Student: The target is a DUF1905 domain-containing protein from the Parcubacteria group: MKHFKVTGTIKVFQMEAAWFYIDVPLIKVPKTERRGWGSVPIMATVGKTTWRTSIFPMKKDYYFIPLKKSVRKKEDMFEGDIITISYSVAQ

The starting nanobody, numbered sequentially along its chain: QVQLVESGGGLVQAGGSLRLSCAASGITSDAFASGWYRQAPGKERELVAGILIVFGNTYYADSVKGRFTISRDNAKNTVYLQMNSLKPEDTAVYYCAALLLGEDEEIYWGQGTQVTVSS

The two are predicted to dock like this:
């Protein structure tokens, strides 16, 4: 099973509801069958928390992992923090 | 609360065209992506076309590339699926979907609209 790791800064995309995310470089996007909106389903881990999410495209060759509220609360993560997420392709 | 209202389905002869609409109401400016799935009898629901709301990227199933076009009218919060050169194999219930990434990942679905393509 292939395991991936990305380190990055927590960013926020401001709309009516803020999205928290980190960037994923193209080389770190698993080369596997894409789902719906071009996403790759993953099991992600940060600190002691593991959750299911996806790597989503934002624009050409630009990808991200969303950081849902429950994960951010468990790991005490905020915009501007530098974090490392490990992940593998999920079923 | 997000609500998705589909319209434009119906019966059409092979080679014909239909335009599906998905009007979003509620707090839909939070949507990251929208799109159309379909489910034919005896088959699993599959993606037909998707669009990233803010960024405009589009995605199509191989079976519909060149025949179907997804588009969005930002002013009306409405997503369209233009379906040209329809084939009997396109017969299915078509579902609008919206993906929200705000607090948690949530997918909202419409109730579906039937598209039937006769030979």
């Amino acid at each position: 099973m292939k395991h991936f790791k990305v380190t990055g800064t927590i960013k926020v995309f401001q709309m009516e509801a803020a999205w928290f995310y980190i960037d994923v470089p193209l080389i770190k996007v698993p080369k596997t069958e894409r789902r719906g909106w071009g996403s790759v389903p993953i099991m992600a881990t940060v600190g002691k928390t593991t959750w299911r999410t996806s790597i989503f495209p934002m624009k050409k060759d630009y990808y991200f992992i969303p950081l849902k509220k429950s994960v951010r609360k468990k790991e005490d993560m905020f915009e501007g923090d530098i974090i490392t997420i490990s992940y593998s392709v999920a079923q | 609360q997000v609500q998705l209202v589909e319209s434009g389905g119906g019966l059409v002869q092979a080679g014909g065209s239909l335009r599906l609409s998905c009007a979003a109401s509620g707090i839909t400016s939070d949507a990251f992506a929208s799109g159309w799935y379909r489910q034919a009898p005896g088959k699993e629901r599959e993606l037909v076309a998707g669009i990233l709301i803010v960024f405009g990227n589009t995605y199509y199933a191989d079976s519909v590339k060149g025949r179907f076009t997804i588009s969005r009218d930002n002013a009306k919060n409405t997503v369209y699926l233009q379906m040209n050169s329809l084939k009997p194999e396109d017969t299915a219930v078509y579902y609008c979907a919206a993906l929200l990434l705000g607090e948690d990942e949530e997918i909202y679905w419409g109730q579906g609209t039937q598209v039937t393509v006769s030979s």

Tutor: Every structure and binding outcome here is computed, and none is measured.

Student: Is the G50P variant predicted to bind less well than the starting design?

Tutor: Yes, less well. Binder G50, in CDR2, only grazes target W37, and with proline there is no reliable pose. Proline's rigid ring may distort the backbone.

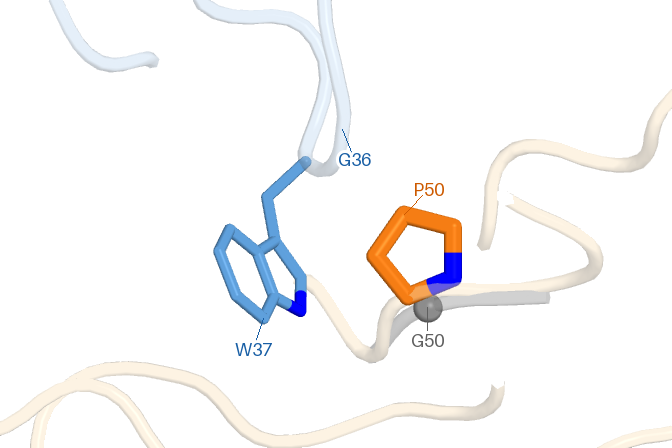
G50P laid onto the earlier pose near target G36 and W37, with the old side chain gray, the new orange and target residues blue. Each close-up shows one of several predicted models, with close polar atoms joined by dashes; the text counts only contacts that most of the models share.

Student: I'm thinking about G102S+E103N in CDR3. Worth it?

Tutor: Probably, yes: a large gain is predicted, making this the running best. Binder S102 rests against target A17 and W19, which glycine only brushed. N103 loses glutamate's salt bridge and backbone hydrogen bond to target K69, but binder D104 now bonds to K69's backbone and touches K68. The loop may settle better, though neither swap can be credited alone.

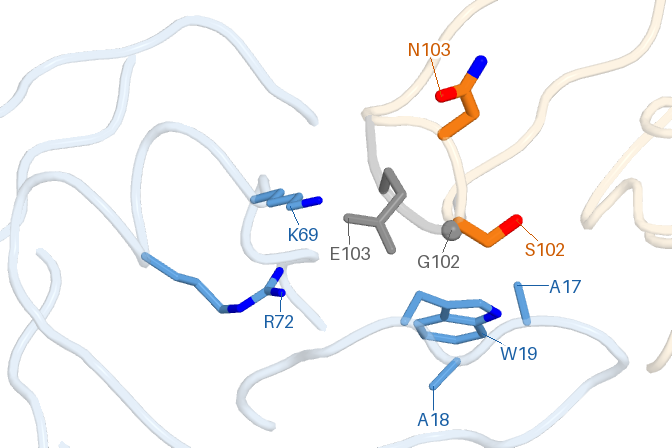
G102S+E103N near target A17, W19 and K69.

Student: Does L52V+S102T+E105K leave binding unchanged?

Tutor: No, predicted binding drops sharply, with no dependable pose. In the running best, binder L52 in CDR2 lies against target W37 and P57, S102 meets A17 and W19, and E105 in CDR3 hydrogen-bonds to T53. Lysine beside target K68 could be repelled, but the swaps can't be separated.

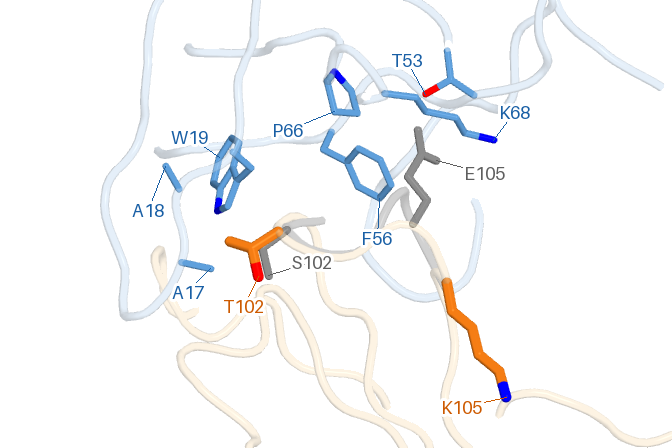
E105K and S102T laid onto the earlier pose near target A17, W19, T53 and K68.

Student: How would you classify G50L+L52P+D104L for affinity: enhancing, neutral or detrimental?

Tutor: Strongly detrimental in the prediction, and no pose is trustworthy. Binder G50 and L52 sit by target W37, while D104 bonds to target K69's backbone. Crowding at 50, backbone strain at 52 or lost polarity at 104 could each contribute.

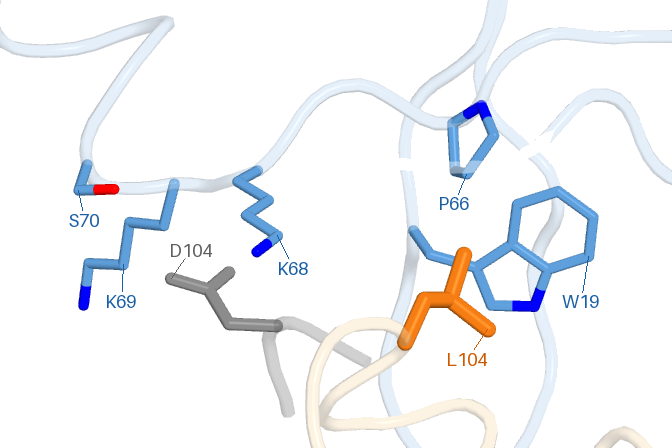
D104L laid onto the earlier pose near target K68, K69 and S70.

Student: Does L101W bind less well than the running best?

Tutor: Yes, far less well, as modelled. Binder L101, in CDR3, nestles among target W19, F56, F64 and P66. Tryptophan gives no convincing pose, suggesting that this hydrophobic pocket has little spare room.

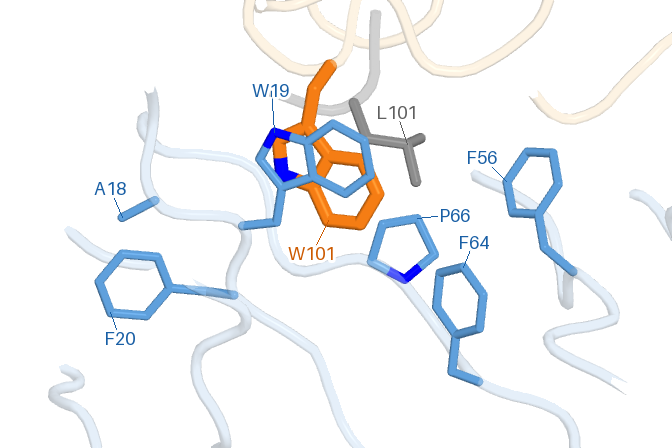
L101W near target W19, F56, F64 and P66.

Student: Is D30S+F32Y+G50D worth making?

Tutor: Probably, yes. A gain is predicted, and it becomes the running best. In CDR1, binder S30 hydrogen-bonds to target E16, where aspartate put two negative charges close together. Binder Y32 keeps phenylalanine's contacts with target W19, F56 and F64, adding a hydrogen bond to P57's backbone. Binder D50 bonds to target W37, which glycine hardly reached, although binder S34 loses its bond there. Any of the three could help.

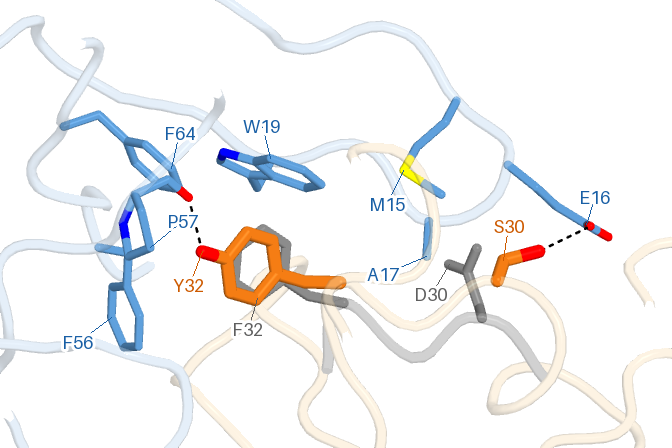
F32Y and D30S near target E16, W19, F56, P57 and F64.

Student: Does binding stay the same with S29H+L99F+L101Y?

Tutor: No, it is predicted to fall steeply, leaving no reliable pose. Binder S29 in CDR1 has no stable contact to lose, but L99 in CDR3 touches target W37 and F56, and L101 occupies the neighbouring pocket. Larger rings may overcrowd that surface, as L101W suggests.

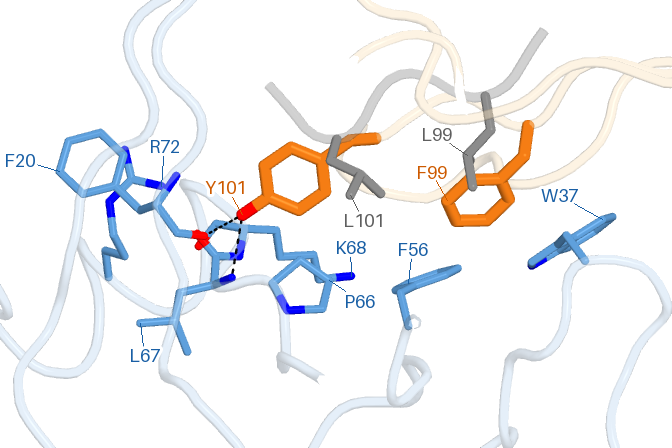
L101Y and L99F near target W37, F56 and P66.

Student: Is A33G in CDR1 enhancing, neutral or detrimental?

Tutor: Enhancing, by prediction, so it joins the running best. Binder A33 presses against target W37, whereas glycine scarcely touches it. Binder S34 regains its backbone hydrogen bond to W37 and binder A97 makes contact, though D50 loses one of its bonds. Removing the methyl may let that tryptophan seat better.

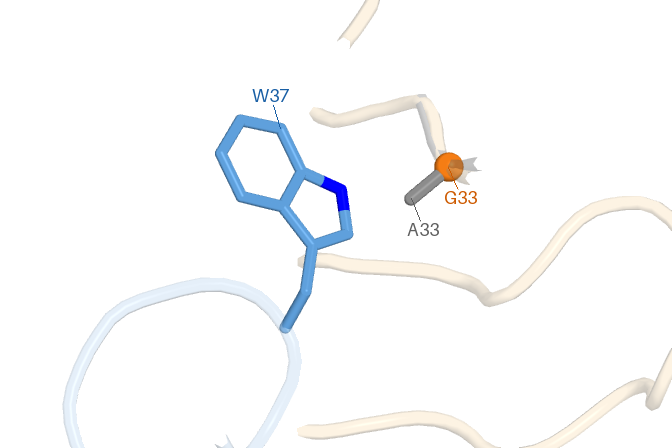
A33G beside target W37.

Student: Would S34G+D50N+L52E bind less well than the running best?

Tutor: Yes, a large loss is expected. Binder G34 lacks serine's bond to target W37, and N50 bonds to the backbone of target G36 instead of W37. Binder E52 gives up leucine's packing against target W37 and P57. Together, they seem to loosen the hold on W37.

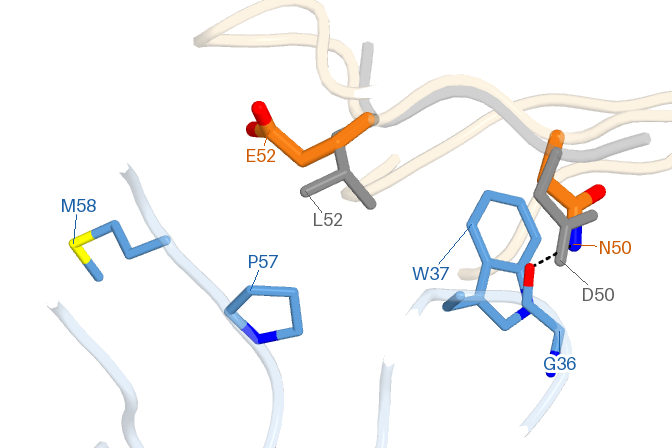
D50N and L52E near target G36, W37, P57 and M58.

Student: I'm considering S102R. Worth it?

Tutor: Not for binding; little change is expected, so serine stays. Both side chains touch target A17, and a few contacts elsewhere disappear. The position appears to tolerate a long, charged residue without benefiting.

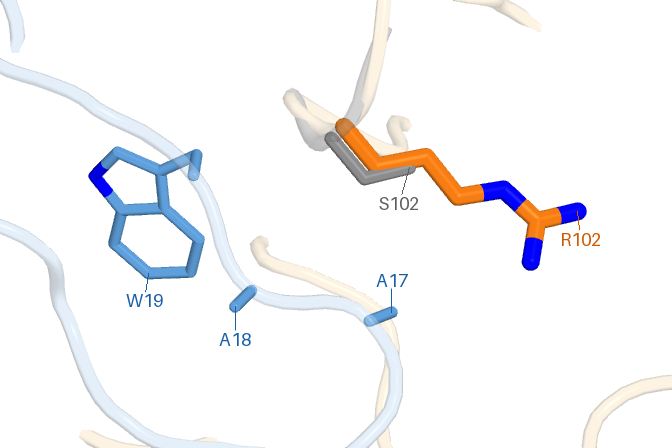
S102R near target A17, A18 and W19.

Student: Does D50Y leave binding unchanged?

Tutor: No, computed binding falls a long way. Tyrosine keeps aspartate's bond to target W37's backbone and adds one to G38's. However, binder S34 loses its bond to W37, and binder L52 leaves W37 and P57. The ring probably displaces useful neighbours.

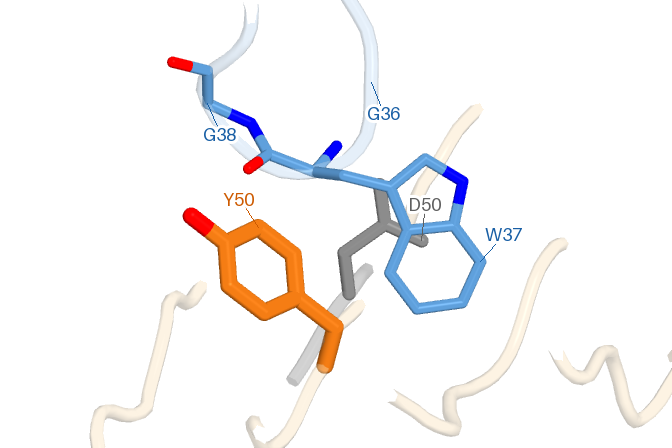
D50Y near target G36, W37 and G38.

Student: How do you classify Y32W+S102Y+E105I?

Tutor: As very detrimental to predicted affinity. Binder W32 reaches target F13 and M58 but loses F56 and the bond to P57. Binder Y102 adds target W19, while I105 trades a hydrogen bond to target T53 for more packing. The lost bonds may outweigh the additions, though no swap is isolated.

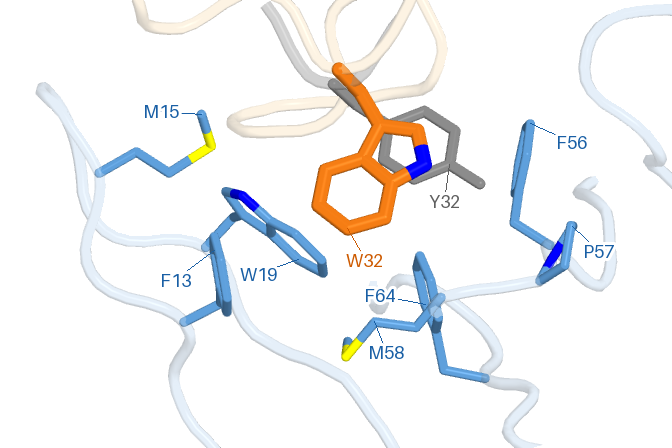
Y32W near target F13, W19, F56, P57, M58 and F64.

Student: Is Y32L a weaker binder than the running best?

Tutor: Yes, much weaker in the prediction. Leucine still touches target F56 and F64, but loses W19 and the bond to P57's backbone. Hydrophobicity alone seems insufficient without the ring's reach.

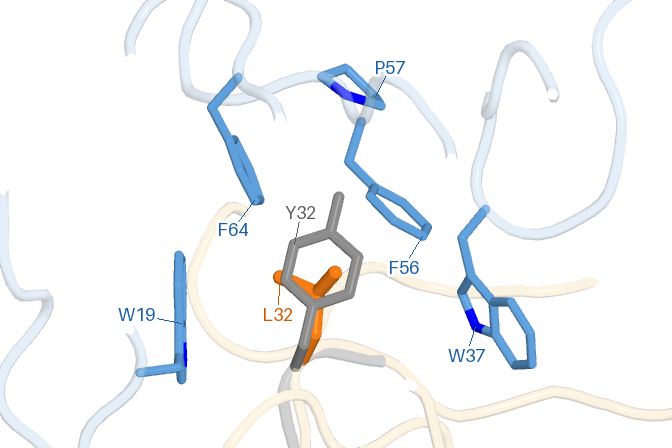
Y32L near target W19, F56, P57 and F64.

Student: What about D50G+N103S? Worth it?

Tutor: Probably not; a large drop is predicted. Binder N103 has a backbone hydrogen bond to target K69 in the running best, and serine preserves it. Glycine at 50 loses aspartate's bond to target W37, and binder S34 and L52 lose their hold there too. That points toward D50G, without isolating it.

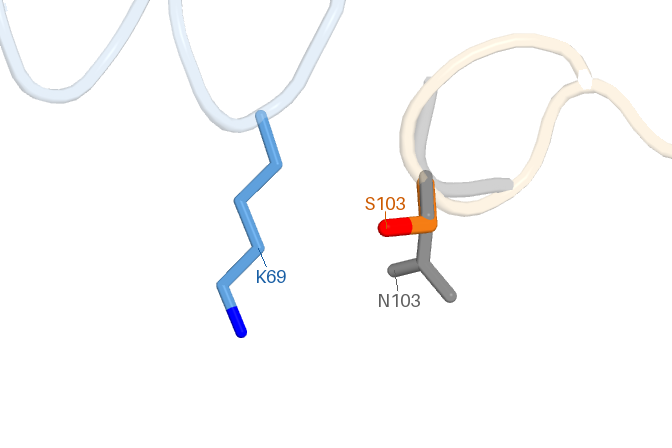
N103S beside target K69.

Student: Is binding unchanged by Y32R?

Tutor: No, modelled binding declines sharply. Arginine keeps only target W19, losing F56, F64 and the bond to P57. A charged side chain probably suits this aromatic patch poorly.

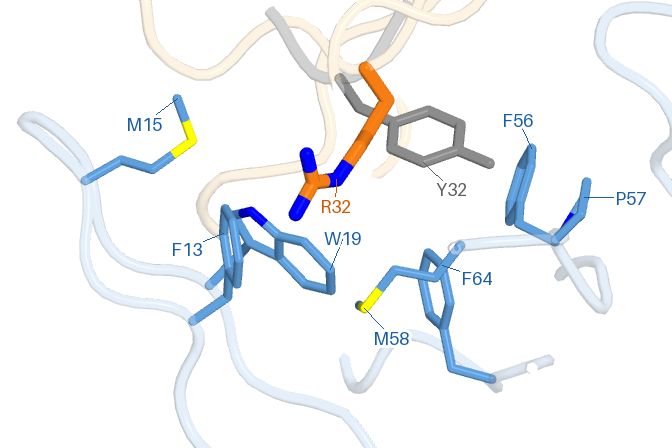
Y32R near target W19, F56, P57 and F64.

Student: Is E105T enhancing, neutral or detrimental?

Tutor: Detrimental, as predicted. Binder E105 hydrogen-bonds to target T53 and touches K68, while threonine makes no lasting contact, perhaps because it is too short. Binder N103 also loses its backbone bond to target K69.

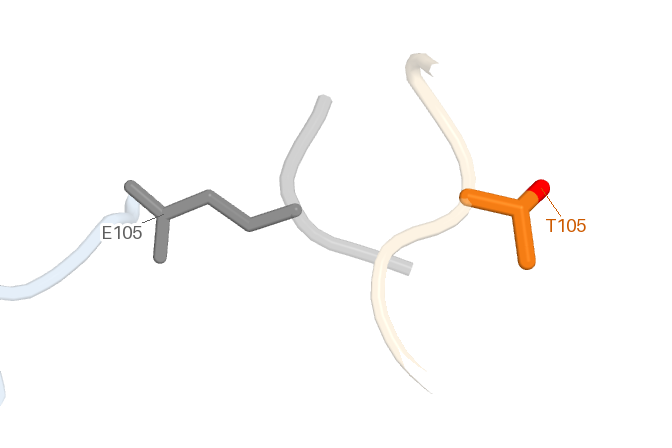
E105T with the old binder laid onto the new pose, and no target residue close enough to be drawn.

Student: Which design is best overall?

Tutor: The one carrying D30S+F32Y+A33G+G50D+G102S+E103N, which has a confidently modelled interface and is predicted to bind far better than the start: QVQLVESGGGLVQAGGSLRLSCAASGITSSAYGSGWYRQAPGKERELVADILIVFGNTYYADSVKGRFTISRDNAKNTVYLQMNSLKPEDTAVYYCAALLLSNDEEIYWGQGTQVTVSS

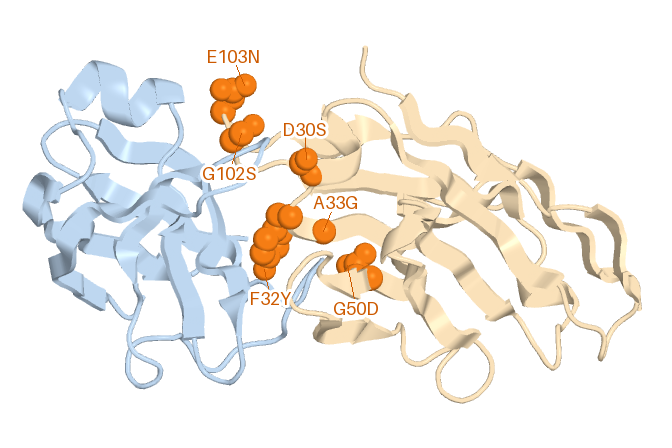
The final complex, with the target pale blue, the binder pale orange and side chains that differ from the start as orange spheres.

Student: What does this target want from a binder?

Tutor: The predictions favor a close fit on two surfaces. Against target W19, F56 and F64, they favor leucine at binder 101 and tyrosine at 32, whose hydroxyl can reach target P57's backbone. Around target W37, they favor glycine at binder 33 and aspartate at 50, supported by binder S34, L52 and L99, which change only in combined trials.

At the edges, the favored design has polar contacts: binder S30 with target E16, binder N103 and D104 with target K69's backbone, and binder E105 with target T53. Binder 102 accepts serine or arginine.

The predictions argue against large rings at binder 50 or 101, proline at 50, leucine or arginine at 32, and threonine at 105.